The target is a bacterial protein containing a DUF1788 domain. Its binding site is largely helical, a hydrophobic patch with loops and charged side chains around it, and a 65-residue minibinder lays two helices across it.

Target sequence: MSAIDRLLSNYSRQVRLPWSANMSGKQRVWFAIYSPAEERRVRARLPQFEALTLEANHGWSTVDLTRLLPEFLAAHKYRESIFQKPQHLRVGNELEIRAAALVNEACSREEADAGSVVAVTGLASLFDFMRVSSLIERVEDSVRGRILVFFPGEYAGHVYRFMDARDGFNYMAVPITSTESFITP

Starting binder: MTKTFSFTSFRLAAIFLAKLRSQGLVEEVNRIFRALELAFVPGEEMSEELDANGERLRITYKRER

Here is the predicted structure of the unmutated complex.
Amino acid sequence: MSAIDRLLSNYSRQVRLPWSANMSGKQRVWFAIYSPAEERRVRARLPQFEALTLEANHGWSTVDLTRLLPEFLAAHKYRESIFQKPQHLRVGNELEIRAAALVNEACSREEADAGSVVAVTGLASLFDFMRVSSLIERVEDSVRGRILVFFPGEYAGHVYRFMDARDGFNYMAVPITSTESFITP
Amino acid sequence: MTKTFSFTSFRLAAIFLAKLRSQGLVEEVNRIFRALELAFVPGEEMSEELDANGERLRITYKRER
């Protein structure tokens, strides 16, 4: 069984568990964790994640952040200076705020109700410009159903590591990996 | 003639693509940026071409780590 097939199987088990209305915001955050080398395979299988979600009687909608970075830089008020001296680029938390606005908008749509999954894709290109933990903290309270974050990286020892980041982070979300699942009734 | 721009820094590649986007090459930049995101394996090389102002550009990116 391939890594992507196992990820899909573990996702299917997770999404079919009963959803509690009393769950904390962090427990509504799911990370689908995969090696960055699998990005193309994961993207090709997104329709299968959708199908499994619909089969479990939950809604599905997406927000793709792939275009955020080039749009943000191209529209930056200091873009000409950035283009001339790119080593001086300082984005602060502006990119995180923009990413959070897109995700929060997706979570506010009618179809993203308490019985639905909002899938977030396109994070890989942001690895050099923001912390994923900061993004999730900014959006977790907007999630009515579940948010499925496609997370290129690692999960080991209760620590999430995004891409090749030096430091991992601890977050009380639900990890969905391509390894053994710990689903209990 | 094809001009080639080679990058080993994702940050610099992203800034270069953003510059092209600011010049109106929105769809080509979106396509190339999607290809970059799909090819994040150290040591692998991404190469994409586009037309810009009557010139053919080739953009290569090879992530070292």

All the structures and outcomes here are computed predictions, not experimental measurements. Each mutant is built on and compared with the baseline, the best design so far.

The first mutant changes K to P at position 19 and L to E at position 38. Binder K19, in helix 1, rests on target F83, and L38, in helix 2, lies against target E39 and R40. The pair is expected to hurt, and the starting design stays. No reliable pose emerges, though proline may disrupt the helix and glutamate may be repelled by target E39.

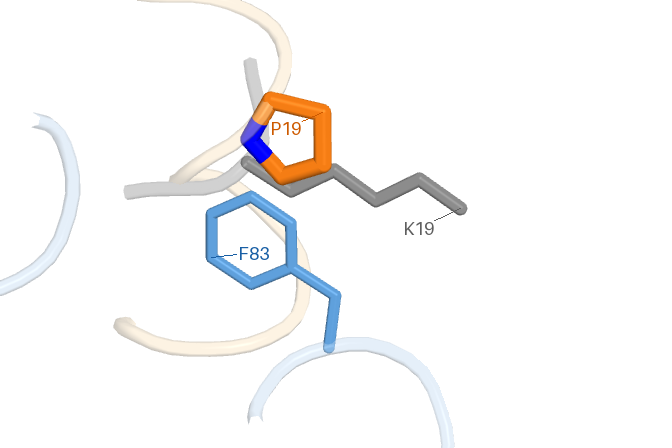
K to P at position 19 near target F83, overlaid on the earlier pose, with the old side chain gray, the new one orange and target residues blue. Throughout, dashed lines are the polar contacts of just the one model drawn; some don't hold up in repeat predictions, and the text doesn't count them.

Next come A to D at position 14, which touches target F129, and L to A at position 38, beside target E39 and R40. This mutant ranks far lower and is dropped. Its placement is uncertain, but a charge against an aromatic ring would plausibly be costly.

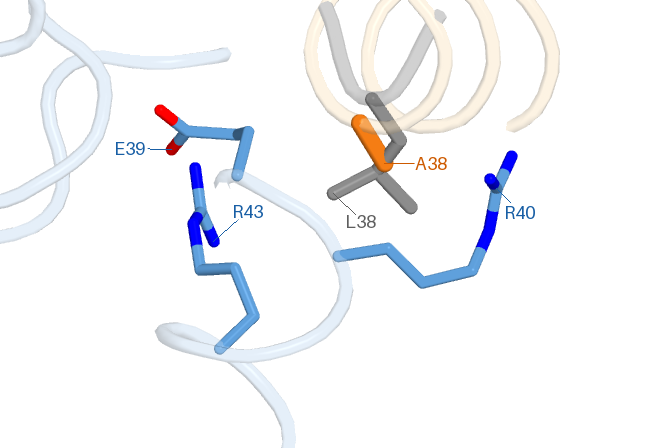
L to A at position 38, overlaid on the earlier pose, with target E39, R40 and R43.

R to H at position 11 is paired with E to D at position 37. Binder R11 touches target F129 and hydrogen-bonds to the D128 backbone. Binder E37 forms a salt bridge with target R43 and hydrogen bonds with T66 and the A124 backbone. The modelled interaction gets weaker, so neither is kept. The pose is unresolved, but the shorter side chains may not reach those partners.

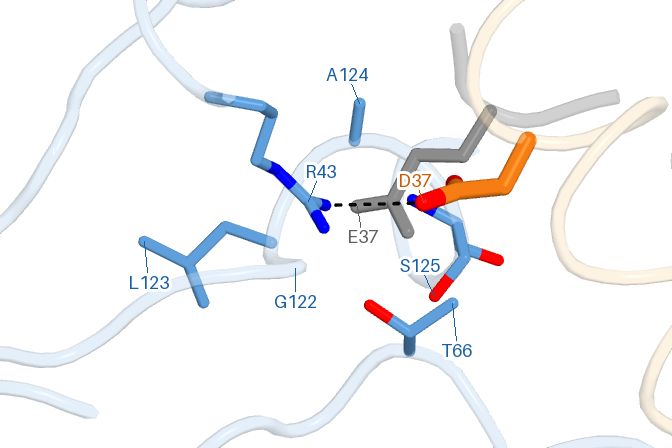
E to D at position 37, with target R43, T66 and G122 through S125.

R to E at position 34 replaces a helix 2 arginine that only grazes target T66. The edit is expected to enhance affinity and enters the baseline. The glutamate lies against target T66 and forms a salt bridge with R67, while binder E37 gains a hydrogen bond to the target S125 backbone. Opposite charges probably help in this setting.

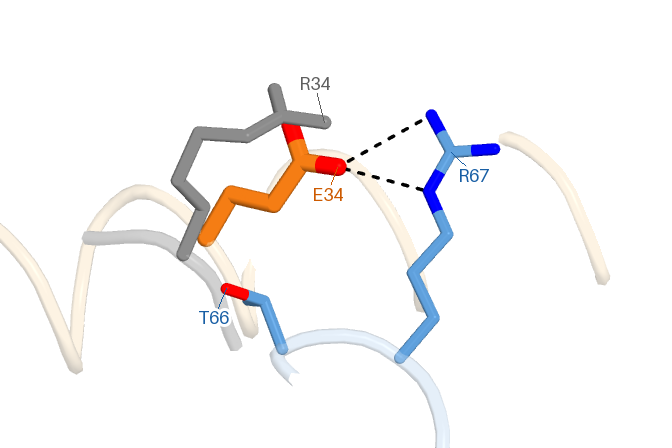
R to E at position 34, with target T66 and R67.

Another mutant combines L to D at position 12, on target P86, with L to I at position 38, now against target E39 and R43. It is predicted to bind worse and is discarded. Isoleucine keeps both neighbors, but aspartate finds no stable partner and binder R11 loses target D128, so position 12 is the likelier cause.

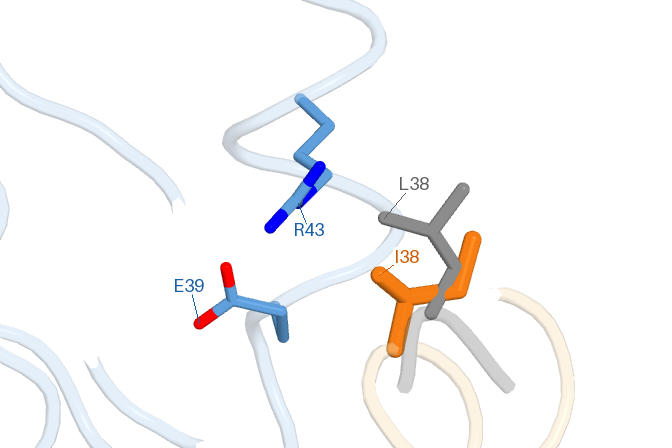
L to I at position 38, with target E39 and R43.

S to I at position 22 comes with F to V at position 33. The serine touches target A74 and F83, and the phenylalanine covers target L69, P70 and S125. The ranking hardly moves, and the baseline stands. Isoleucine adds target R79, while valine keeps P70 and trades the others for R67, so a gain may offset a loss.

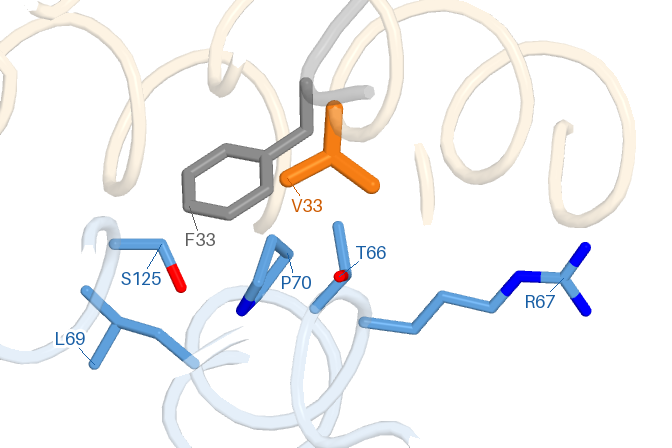
F to V at position 33, with target T66, R67, L69, P70 and S125.

S to G at position 22 removes the side chain lying on target A74 and F83. This is expected to reduce affinity, so serine stays. Glycine only brushes target A74, and the lost packing and a floppier helix could both contribute.

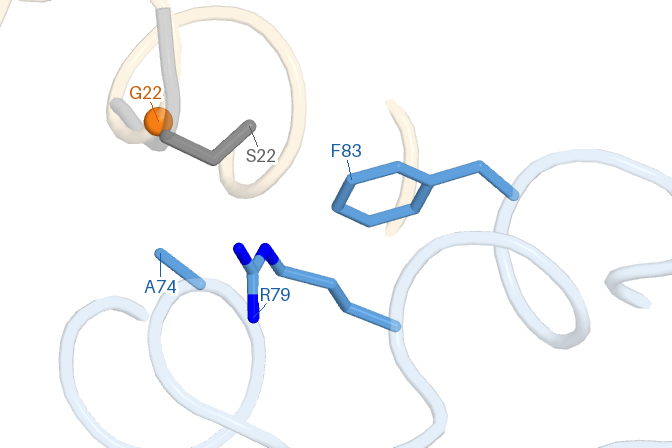
S to G at position 22, with target A74, R79 and F83.

R to E at position 21 is tried with N to Y at position 30. Binder R21 lies across target P70, E71 and A74, making a salt bridge with E71, and N30 touches target R67. The mutant ranks lower and is set aside. Tyrosine adds target P70 and a hydrogen bond to E71, but the glutamate loses E71, and repulsion between the two acids may outweigh that gain.

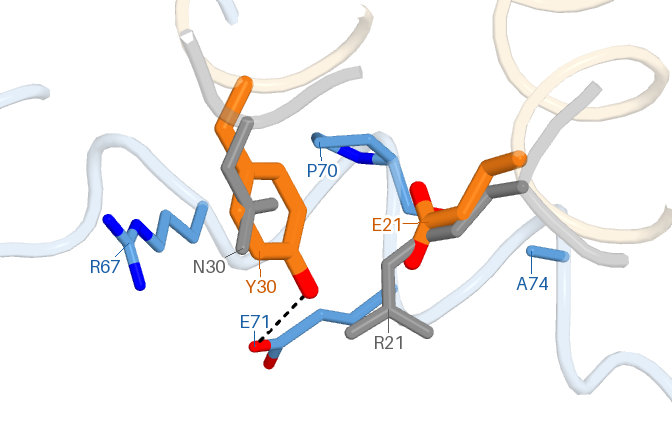
R to E at position 21 and N to Y at position 30, with target R67, P70, E71 and A74.

N to Y at position 30, beside target R67, now accompanies P to L at position 42, a helix 2 proline with no lasting contact. The modelled interaction gets much stronger, and both join the baseline. Tyrosine lies against target R67 and hydrogen-bonds to E71. Leucine reaches target A37 and R40, and binder V41 picks up target P36 and E39. Replacing proline may also steady the helix, though neither edit is tested alone.

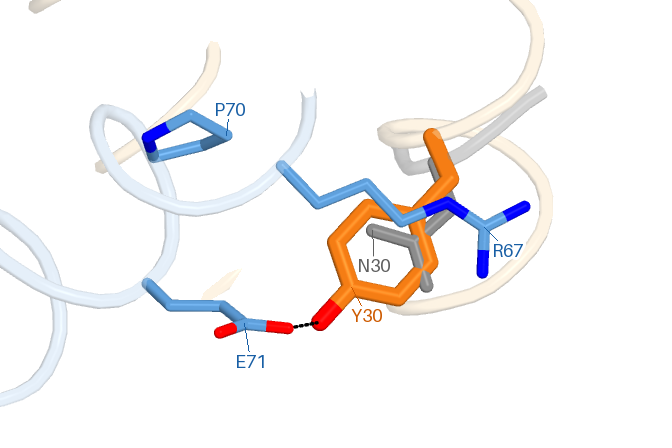
N to Y at position 30, with target R67, P70 and E71.

F to L at position 10, on target S125, goes with V to L at position 41, against target P36, E39 and M163. Together they are expected to hurt, and neither is retained. Binder L10 keeps its contact, while L41 exchanges target P36 for A124 and P152. The contacts offer no clear explanation.

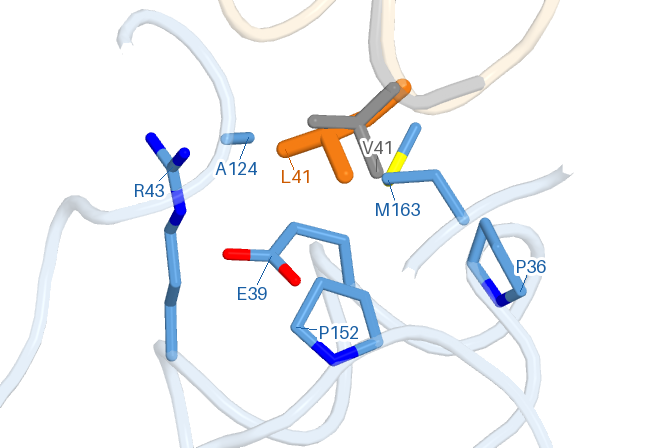
V to L at position 41, with target P36, E39, R43, A124, P152 and M163.

The next edits are R to K at position 21 and F to S at position 33. The arginine now touches target E71 and A74, and the phenylalanine target T66, L69, P70 and S125. Predicted binding is about the same, leaving the baseline in place. Lysine adds target P70, while serine only skims T66 and P70, suggesting the aromatic ring is dispensable.

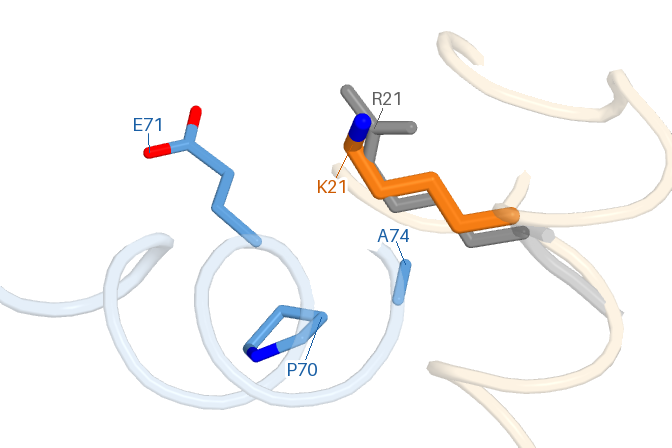
R to K at position 21, with target P70, E71 and A74.

The same residues, with the same contacts, then change from R to L at position 21 and F to M at position 33. This mutant is predicted to bind better and becomes the baseline. Leucine covers target P70, E71 and A74, methionine meets target T66 and P70, and binder E37 regains its hydrogen bond to target T66. Nonpolar, helix-friendly side chains seem to suit the surface around P70, although the credit cannot be divided.

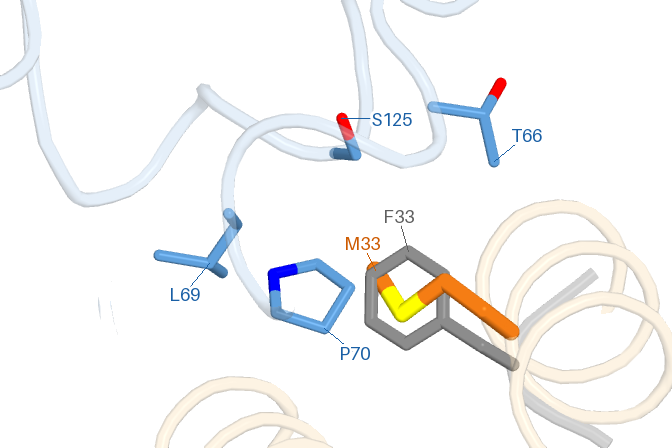
F to M at position 33, with target T66, L69, P70 and S125.

A to L at position 14, now facing target L69, is combined with L to H at position 42, against target A37, E39 and R40. The result ranks much lower and is dropped. Leucine adds target S125 and histidine hydrogen-bonds to target R40, yet binder Y30 loses packing on target E71, and binder E37 loses its bond to target T66. Extra bulk may be displacing helix 2.

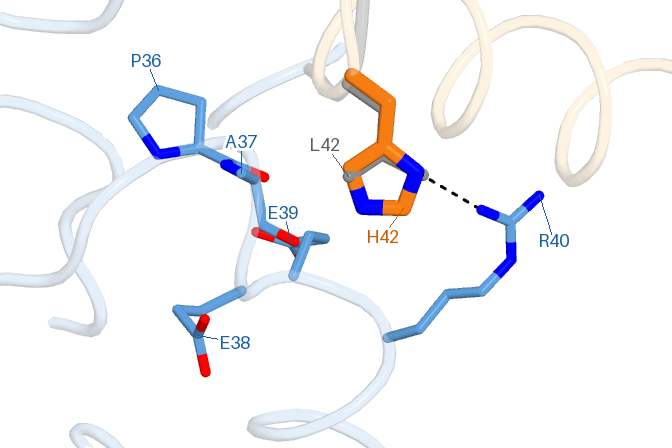
L to H at position 42, with target P36 through R40.

A to M at position 14 changes only the alanine on target L69. It is expected to reduce affinity sharply, so alanine stays. Methionine reaches target P70 as well, but binder Y30 and E37 suffer the same losses as before. With aspartate, leucine and methionine all in much poorer mutants, there is probably room only for a small side chain.

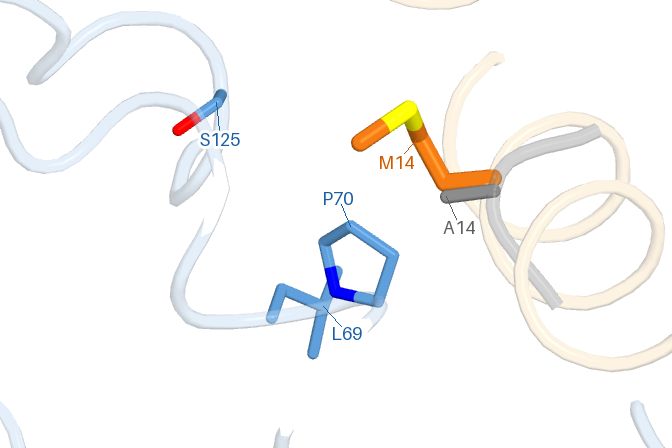
A to M at position 14, with target L69, P70 and S125.

Y to D at position 30 comes with E to I at position 37. The tyrosine touches target R67 and E71, while the glutamate bonds to target R43, T66 and the A124 and S125 backbone. The modelled interaction gets far weaker, and the baseline holds. Aspartate forms a salt bridge with target R67 but loses E71. Isoleucine can make none of the glutamate's polar bonds, a likely part of the cost.

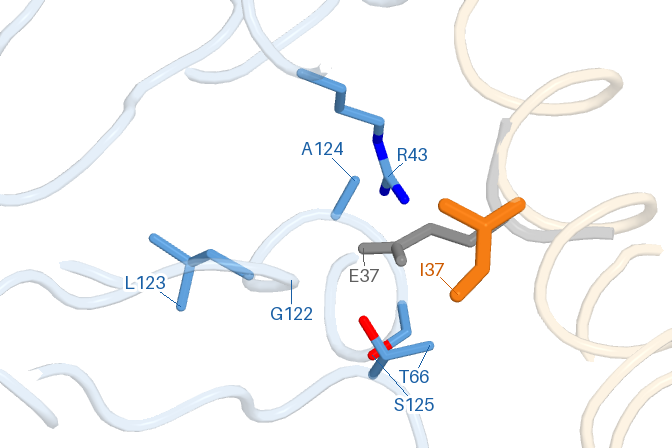
E to I at position 37, with target R43, T66 and G122 through S125.

K to F at position 19, on target F83, is paired with E to Q at position 37, within that same polar network. The mutant is predicted to bind worse and is not kept. Phenylalanine still touches target F83. Glutamine keeps the hydrogen bonds to target T66 and S125 but loses the A124 bond and the R43 salt bridge, suggesting that charge matters as well as length.

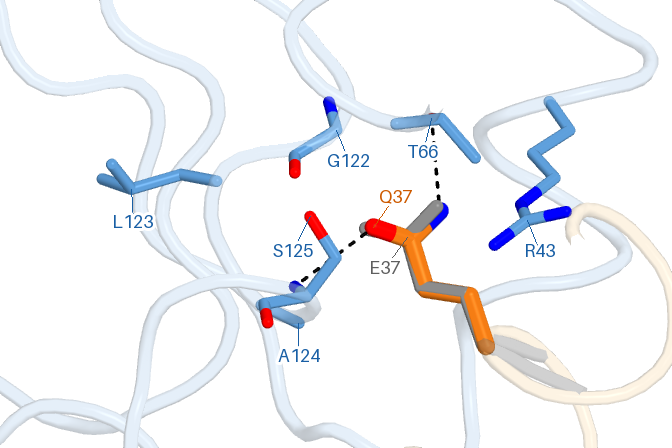
E to Q at position 37, with target R43, T66 and G122 through S125.

E to R at position 34 is tried with L to R at position 38. The glutamate now sits near the like-charged target D64, and the leucine against target E39, R40 and R43. The ranking is essentially unchanged, as is the baseline. Binder R34 forms a salt bridge with target D64 but approaches R43 and R67, while binder R38 nears target R40. Attraction and repulsion may roughly cancel.

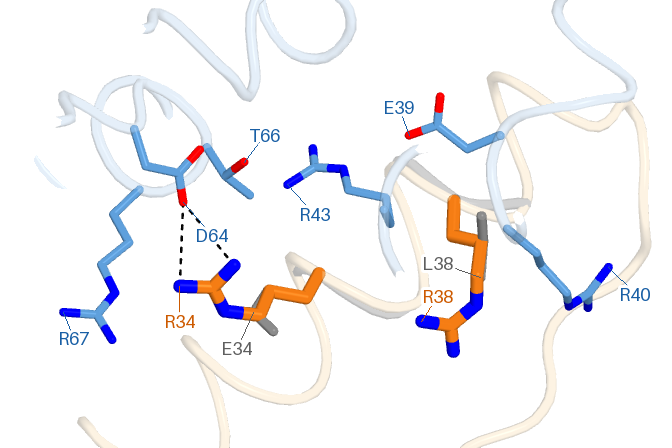
E to R at position 34 and L to R at position 38, with target E39, R40, R43, D64, T66 and R67.

The best design overall carries L21, Y30, M33, E34 and L42. It ranks far higher than the start, and its modelled interface is confident.

Final binder: MTKTFSFTSFRLAAIFLAKLLSQGLVEEVYRIMEALELAFVLGEEMSEELDANGERLRITYKRER

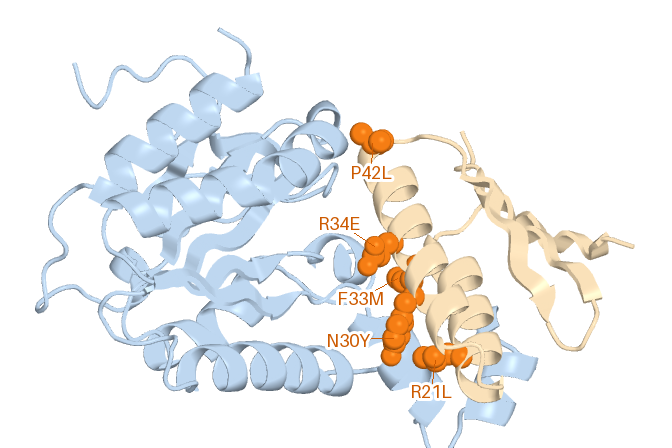
The final complex, with the target pale blue, the binder pale orange and side chains that differ from the start as orange spheres.

The predictions favor a largely nonpolar helix 1 face, with binder L12, I15, A18 and L21 covering target P70, L73, A74, F83, P86 and L89. Alanine is preferred at position 14, and position 22 does better with a side chain than with glycine.

On helix 2, they favor E37, whose length and charge appear suited to target R43, T66 and the nearby backbone. Y30 bridges target R67 and E71, M33 meets target P70, and V41 and L42 cover the stretch from target P36 to R40, though the evidence for these comes from paired edits. Glutamate helps at position 34, but that preference seems to depend on its surroundings.

The clearest thing to avoid is bulk at position 14. Less certainly, the predictions also disfavor replacing E37, putting proline at position 19, and placing acids at positions 12, 14 or 21.